# Reading the interface between a helical minibinder and SdhE

A tryptophan stands out in one surface patch of SdhE, a bacterial FAD assembly factor. Around it lie other aromatic residues, small alanines, and a loop bearing a glycine and a glutamate. An 88-residue minibinder faces this patch with its first and third helices. The structures and binding outcomes here are all predictions, with no affinity measurements behind them.

Target sequence: MSDREIQLDANEERAARQRRLRYRSWKRGTKEMDLLMGNFADSLVPTMDDEELDQFEALLLESDPDLYNWYMGKAEPPADNTNPMVARFLAFHYTPEER

Starting binder: SPTAELVGTRIRILAVVLAPILRQAPGDEEIRRRAAEAFAEAVRRLLAVRAASRDTDEDEEEARRIFEELRKRFNDLLAEIERKRRAQ

The two are predicted to dock like this:
Amino acid sequence: MSDREIQLDANEERAARQRRLRYRSWKRGTKEMDLLMGNFADSLVPTMDDEELDQFEALLLESDPDLYNWYMGKAEPPADNTNPMVARFLAFHYTPEER
Amino acid sequence: SPTAELVGTRIRILAVVLAPILRQAPGDEEIRRRAAEAFAEAVRRLLAVRAASRDTDEDEEEARRIFEELRKRFNDLLAEIERKRRAQ
Repeated sequence: MSDREIQLDANEERAARQRRLRYRSWKRGTKEMDLLMGNFADSLVPTMDDEELDQFEALLLESDPDLYNWYMGKAEPPADNTNPMVARFLAFHYTPEER
Repeated sequence: SPTAELVGTRIRILAVVLAPILRQAPGDEEIRRRAAEAFAEAVRRLLAVRAASRDTDEDEEEARRIFEELRKRFNDLLAEIERKRRAQ
């Protein structure tokens, strides 16, 4: 397999991974988390490299009640949580529209 | 103290966002300056809450409000950087 063919396969795999992660982000199970995580993923996942995608996948494995409470500032992540994607999620601004 | 922990954590979160702004806009001095000013303001305001804090719910709510305001400003800067990248 040529070096060009190896690179093309890796790009196709990353694109498929990005689409899958964005889909999972919109399917959290509550309206609030669907909108928050879905918008975060749509904004940032398309620009992520493989290391960032690993961190994003780990973010999706966190408990949604924990993620929501951390986002709202009602609790803080444990000090030993070193996933940079958690900090990026908590720094993401999203305000649902209200009437 | 709860307020001190909240303030420290929120400053660290803003610092995490600041690094990519500075990295992704090396030739845009205006965006870099706006990011540095927003971060300096965030640090000043959050540390002032910590310094005056008596660990009340009102103190924590003020720190959250300041963070939310600065979070929005940082996200606006990141969106501007992305628009410029796509225009290239």

Each variant is compared with the baseline, the best design up to that point. Mutations are always in the binder, and residues of SdhE are identified as the target's.

## 1. Serine at position 72

Serine in place of Lys72 is predicted to diminish binding. In the baseline, this helix 3 lysine rests against the target's His93. Serine may be too short to reach the ring, but the variant cannot be placed reliably on the target, so its contacts are unknown.

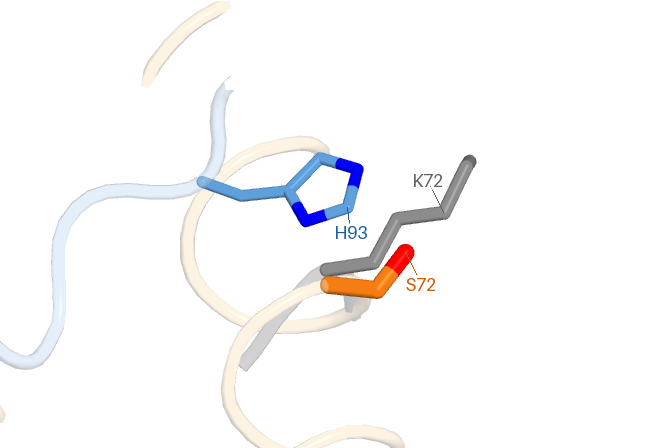
Serine in place of Lys72 near target His93, with the old side chain gray, the new one orange and target residues blue, as in all close-ups. The close-ups each come from a single predicted structure, whose polar contacts are dashed; the description keeps to bonds found in a majority of the models.

## 2. Leucine at position 75

Leucine in place of Asn75 is predicted to diminish binding sharply. The helix 3 asparagine hydrogen-bonds to the backbone of target Ala91 and His93 and lies against Phe92 and His93. Leucine is similar in size, but its side chain cannot form hydrogen bonds, which may matter in this starting arrangement. No dependable pose emerges to check that reading.

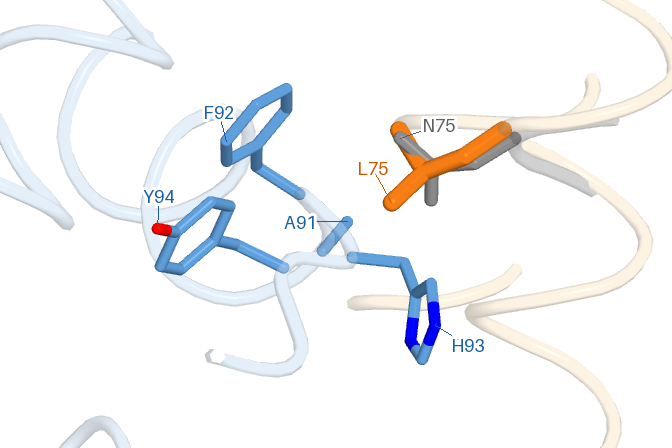
Leucine in place of Asn75, overlaid on the baseline pose beside target Ala91, Phe92, His93 and Tyr94.

## 3. Positions 6, 71 and 75

With serine in place of Leu6 and tryptophan in place of both Arg71 and Asn75, predicted binding diminishes. Leu6, on helix 1, ordinarily touches target Glu76. Arg71, on helix 3, lies against target Tyr71, Ala91, Phe92 and His93 and hydrogen-bonds to the backbone of Leu90. A rigid indole may imitate that flexible, polar-tipped chain poorly, though the new pose is uncertain and no mutation can be singled out.

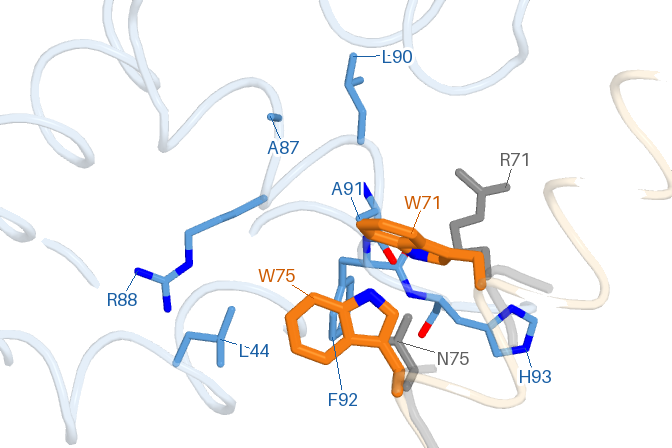
Tryptophans in place of Arg71 and Asn75, overlaid on the baseline pose near target Leu44, Ala87, Arg88 and Leu90 through His93.

## 4. Leucine at position 82

Leucine in place of Glu82 leaves predicted binding about the same. Neither residue keeps a steady contact with the target from this spot on helix 3, which probably explains why trading a charge for hydrocarbon matters so little. The baseline keeps its glutamate.

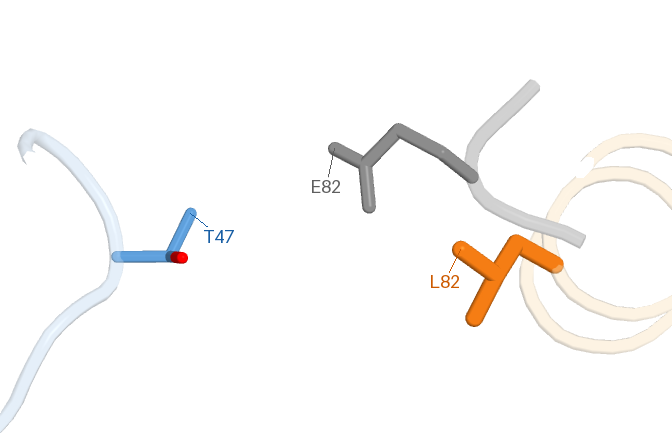
Leucine in place of Glu82, shown with target Thr47.

## 5. Positions 6, 72 and 82

Alanine in place of Leu6, arginine in place of Lys72 and glutamine in place of Glu82 are together predicted to diminish binding greatly. Alanine shortens the side chain that meets target Glu76, while arginine puts a broader charged group where lysine meets target His93. Either seems a likelier cause than the change at position 82, but without a trustworthy pose that remains an inference.

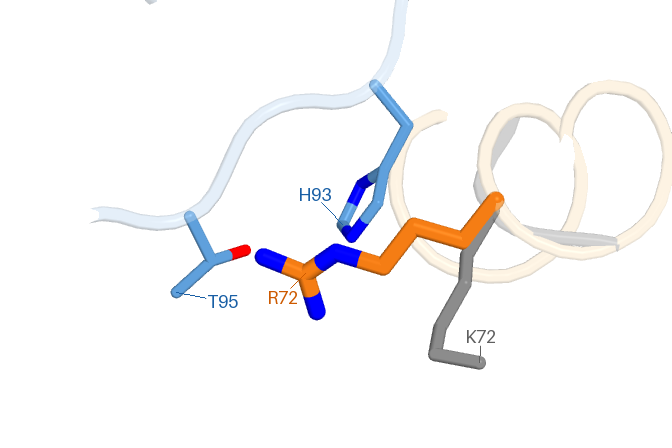
Arginine in place of Lys72, overlaid on the baseline pose near target His93 and Thr95.

## 6. Positions 71, 72 and 75

This variant has tryptophan in place of Arg71, histidine in place of Lys72 and isoleucine in place of Asn75, a combination predicted to diminish binding. The original residues all touch target His93, and Arg71 and Asn75 also hydrogen-bond to the nearby target backbone. Reshaping the whole cluster plausibly spoils that fit, although the new arrangement is unresolved.

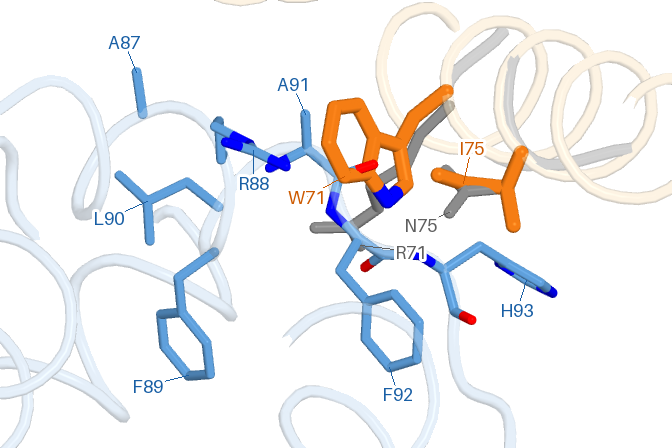
Tryptophan in place of Arg71 and isoleucine in place of Asn75, overlaid on the baseline pose along target Ala87 through His93.

## 7. Asparagine at position 6

Asparagine in place of Leu6 is predicted to diminish binding severely. Leucine sits against target Glu76, whereas the variant finds no convincing placement. Asparagine is more polar and less suited to a helix, so either packing or helix stability could suffer. Serine and alanine here also accompany losses, consistent with a preference for a sizeable nonpolar residue.

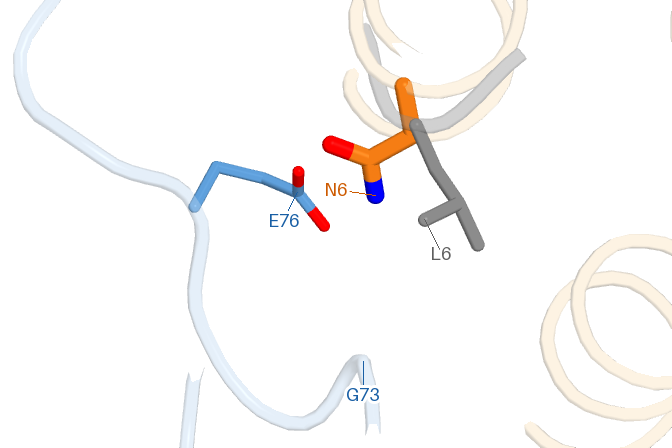
Asparagine in place of Leu6, overlaid on the baseline pose near target Gly73 and Glu76.

## 8. Lysine at position 85

Predicted binding is essentially unchanged with lysine in place of Arg85. The mutation preserves positive charge near the end of helix 3, where neither side chain engages the target consistently. The starting design remains the baseline.

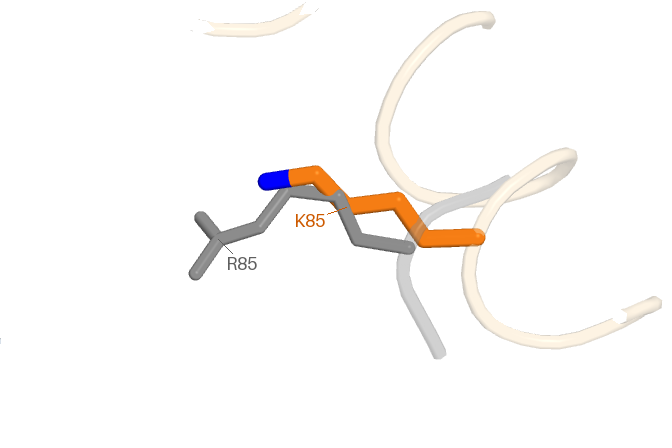
Lysine in place of Arg85, with the old binder overlaid on the new pose and no target residue near enough to draw.

## 9. Leucine at position 17

Putting leucine in place of Val17 is predicted to diminish binding. This helix 1 valine meets the target's small Ala91. Leucine is also nonpolar but reaches farther, so it may crowd a close fit between helices. The variant's pose is too uncertain to confirm this.

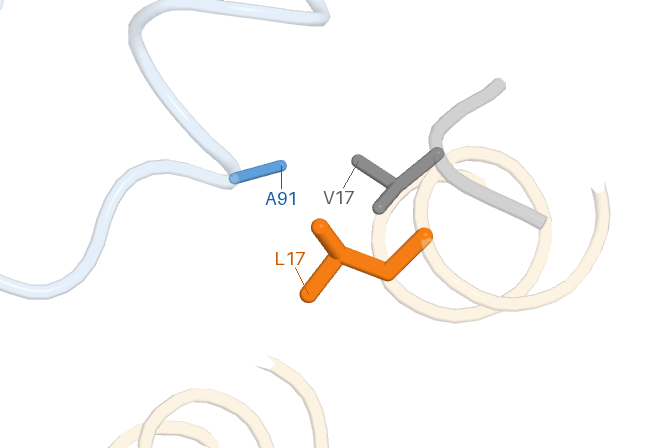
Leucine in place of Val17 beside target Ala91.

## 10. Glutamine at position 23

Glutamine in place of Arg23 is predicted to boost binding strongly. Neither residue has a lasting target contact from this helix 1 position, yet new packing appears along the helix: binder Thr9 meets target Pro77, binder Ile13 meets target Ala87, and binder Val16 meets target Pro84. Removing a positive charge may help the helix settle, but the contacts do not reveal how. This variant becomes the baseline, carrying Gln23 forward.

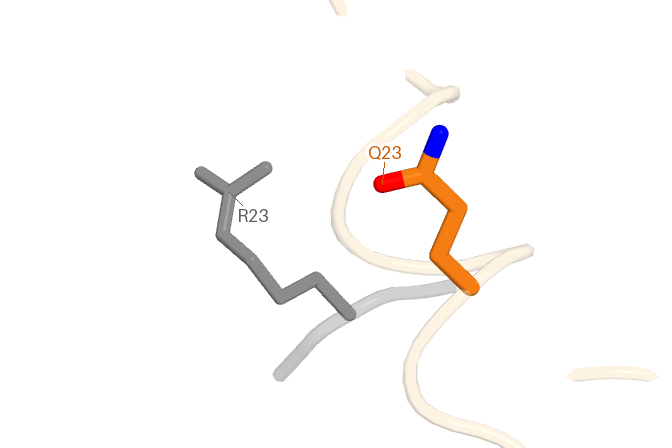
Glutamine in place of Arg23, with the old binder overlaid on the new pose and no target residue within drawing range.

## 11. Positions 16, 20 and 75

Tyrosine in place of Val16, tyrosine in place of Pro20 and serine in place of Asn75 are predicted to give binding a large boost. Where Val16 touches target Pro84 and Ala87, Tyr16 covers target Val86, Ala87 and Leu90. Pro20 has no steady partner, but Tyr20 reaches target Ala87 and Arg88. Ser75 gives up asparagine's hydrogen bonds and only grazes target Ala91 and His93.

The binder also shifts. Its Thr9 leaves target Glu76 and Pro77 for Ala75, and its Arg10 moves a hydrogen bond from the backbone of target Trp70 to that of Met72, while settling against Gly73.

The broad rings plausibly cover this largely nonpolar surface better, and removing proline may steady helix 1, but the individual effects cannot be separated. All three mutations join Gln23 in the new baseline.

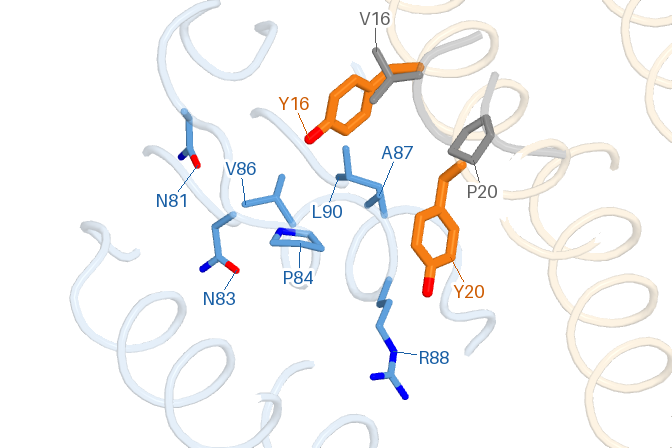
Tyrosines in place of Val16 and Pro20 near target Pro84, Val86, Ala87, Arg88 and Leu90, with the old binder overlaid on the new pose.

## 12. Positions 10, 12 and 13

Isoleucine in place of Arg10, with histidine in place of both Arg12 and Ile13, is predicted to diminish binding. Ile10 loses the hydrogen bond to target Met72 and scarcely reaches Gly73. His12 still touches target Glu76 but lacks arginine's salt bridge. His13 trades isoleucine's packing against target Trp70, Gly73 and Glu76 for a hydrogen bond to the Trp70 backbone and contact with Tyr71 and Leu90.

Other contacts appear, including hydrogen bonds from binder Tyr16 to target Asn81 and from binder Arg64 to the target's Met72 backbone. These apparently fail to offset the lost charge pairing and altered packing.

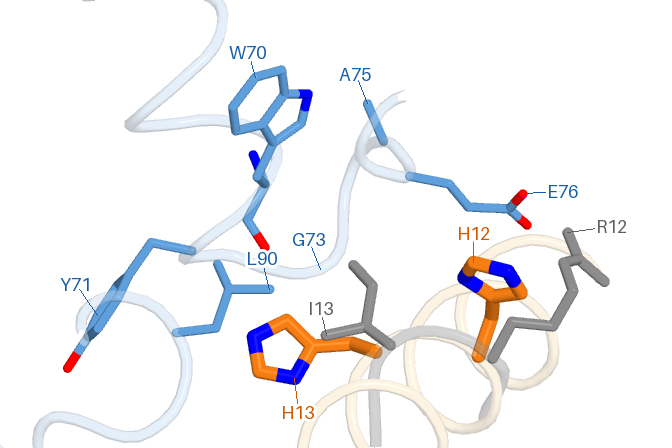
Histidines in place of Arg12 and Ile13 among target Trp70, Tyr71, Gly73, Ala75, Glu76 and Leu90.

## 13. Positions 12, 67 and 75

With histidine in place of Arg12, tyrosine in place of Phe67 and tryptophan in place of Ser75, predicted binding holds roughly level. His12 replaces the salt bridge to target Glu76 with a hydrogen bond. Tyr67, on helix 3, keeps phenylalanine's packing against target Met72 and Gly73, adds Tyr71, and hydrogen-bonds to the backbone of Trp70, Tyr71 and Gly73. Binder Trp75 spreads across target Leu44, Ala91, Phe92 and His93.

The cost of burying polar groups, or of losing the salt bridge, may cancel these additions. None of the mutations is kept.

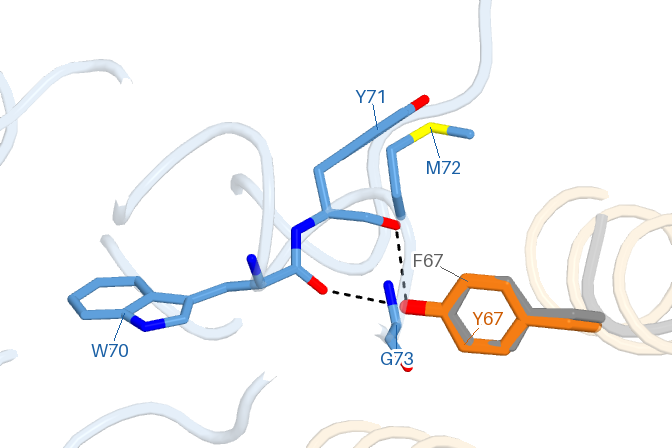
Tyrosine in place of Phe67 beside target Trp70, Tyr71, Met72 and Gly73.

## 14. Positions 9, 10 and 67

Isoleucine in place of Thr9, glutamate in place of Arg10 and aspartate in place of Phe67 are predicted to diminish binding steeply. Ile9 retains contact with target Lys74 and Ala75 and adds Gly73. Glu10 and Asp67, however, both let go of target Met72 and Gly73, and binder Arg71 loses its packing against target Tyr71 and Ala91. The acids are plausible culprits, since carboxylates cannot donate hydrogen bonds to backbone carbonyls and may be repelled by target Glu76.

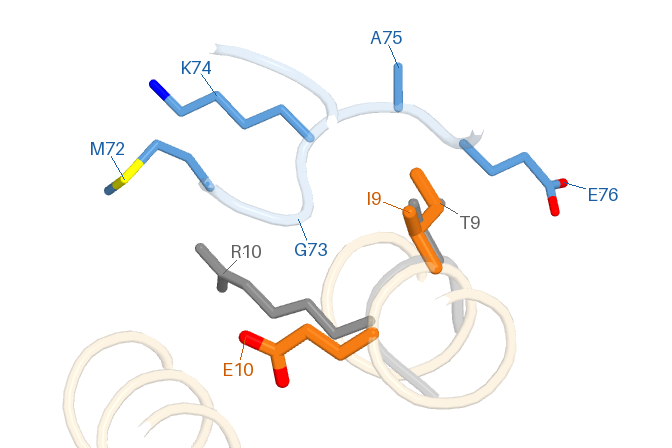
Isoleucine in place of Thr9 and glutamate in place of Arg10 along target Met72 through Glu76.

## 15. Positions 10, 13 and 20

Proline in place of Arg10, threonine in place of Ile13 and serine in place of Tyr20 greatly diminish predicted binding. Pro10 loses the bond to target Met72 and only brushes Gly73. Thr13 exchanges nonpolar packing for a hydrogen bond to the target's Ala75 backbone, and Ser20 merely skims target Pro84 and Ala87. Although binder Tyr16 and Ser75 gain hydrogen bonds, binder Val17 separates from target Ala91. Reduced packing and a proline within helix 1 could both contribute.

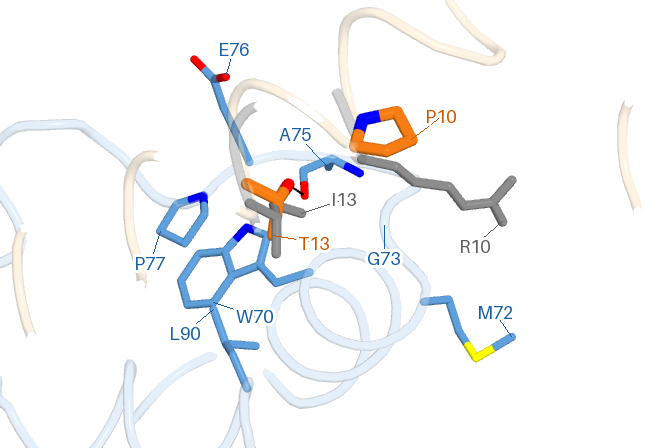
Threonine in place of Ile13 and proline in place of Arg10 near target Trp70, Met72, Gly73, Ala75 and Glu76.

## 16. Positions 10, 13 and 47

Glutamine in place of Arg10, valine in place of Ile13 and glutamate in place of Leu47 make little difference to predicted binding. Gln10 stays against target Gly73 without the Met72 hydrogen bond, suggesting that this bond is dispensable. The smaller Val13 keeps only target Glu76, while binder Tyr16 gains target Pro77. Position 47, on helix 2, has no regular target contact with either residue. The baseline stands.

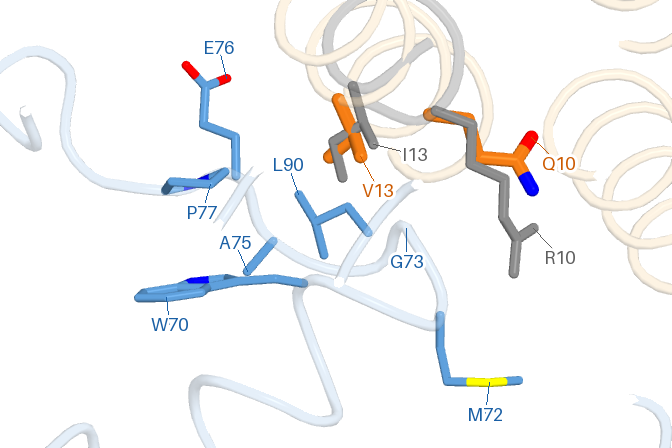
Valine in place of Ile13 and glutamine in place of Arg10 near target Trp70, Met72, Gly73, Glu76 and Pro77.

## What SdhE wants from a binder

The best design overall is variant 11, predicted to bind far better than the start. It carries Tyr16, Tyr20, Gln23 and Ser75.

Final binder: SPTAELVGTRIRILAYVLAYILQQAPGDEEIRRRAAEAFAEAVRRLLAVRAASRDTDEDEEEARRIFEELRKRFSDLLAEIERKRRAQ

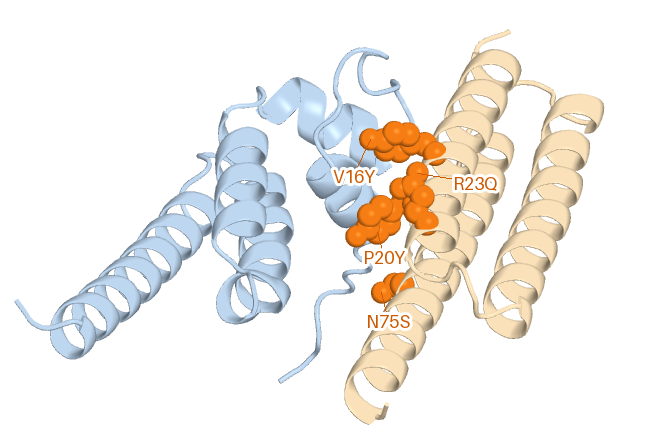
The whole final complex, with the target pale blue, the binder pale orange and side chains that differ from the start as orange spheres.

The predictions favor broad packing between helix 1 and the target surface from Val86 to Ala91, with tyrosines at binder positions 16 and 20, introduced together, and a compact valine at 17. They also favor glutamine over arginine at 23, despite its lack of steady contact.

Toward the target's stretch from Trp70 to Glu76, the favored binder keeps Leu6, Thr9, a branched nonpolar residue at 13 and an aromatic ring at 67. Position 10 appears to suit a long hydrogen-bond donor, arginine or glutamine. Binder Arg12 pairs with target Glu76, though histidine is tolerated in one combination. On helix 3, the long, basic Arg71 and Lys72 cover the target's Tyr71 and Leu90 through His93. Binder position 75 depends on context: leucine fares badly at the start, while serine and tryptophan are accommodated alongside the tyrosines.

The predictions disfavor asparagine at 6, leucine at 17 and serine at 72. They also disfavor combinations that put tryptophan at 71, bring acids to 10 and 67, or insert proline into helix 1 while shrinking its packing residues. Added contacts alone do not reliably boost predicted binding, so each should be weighed against the interactions it displaces.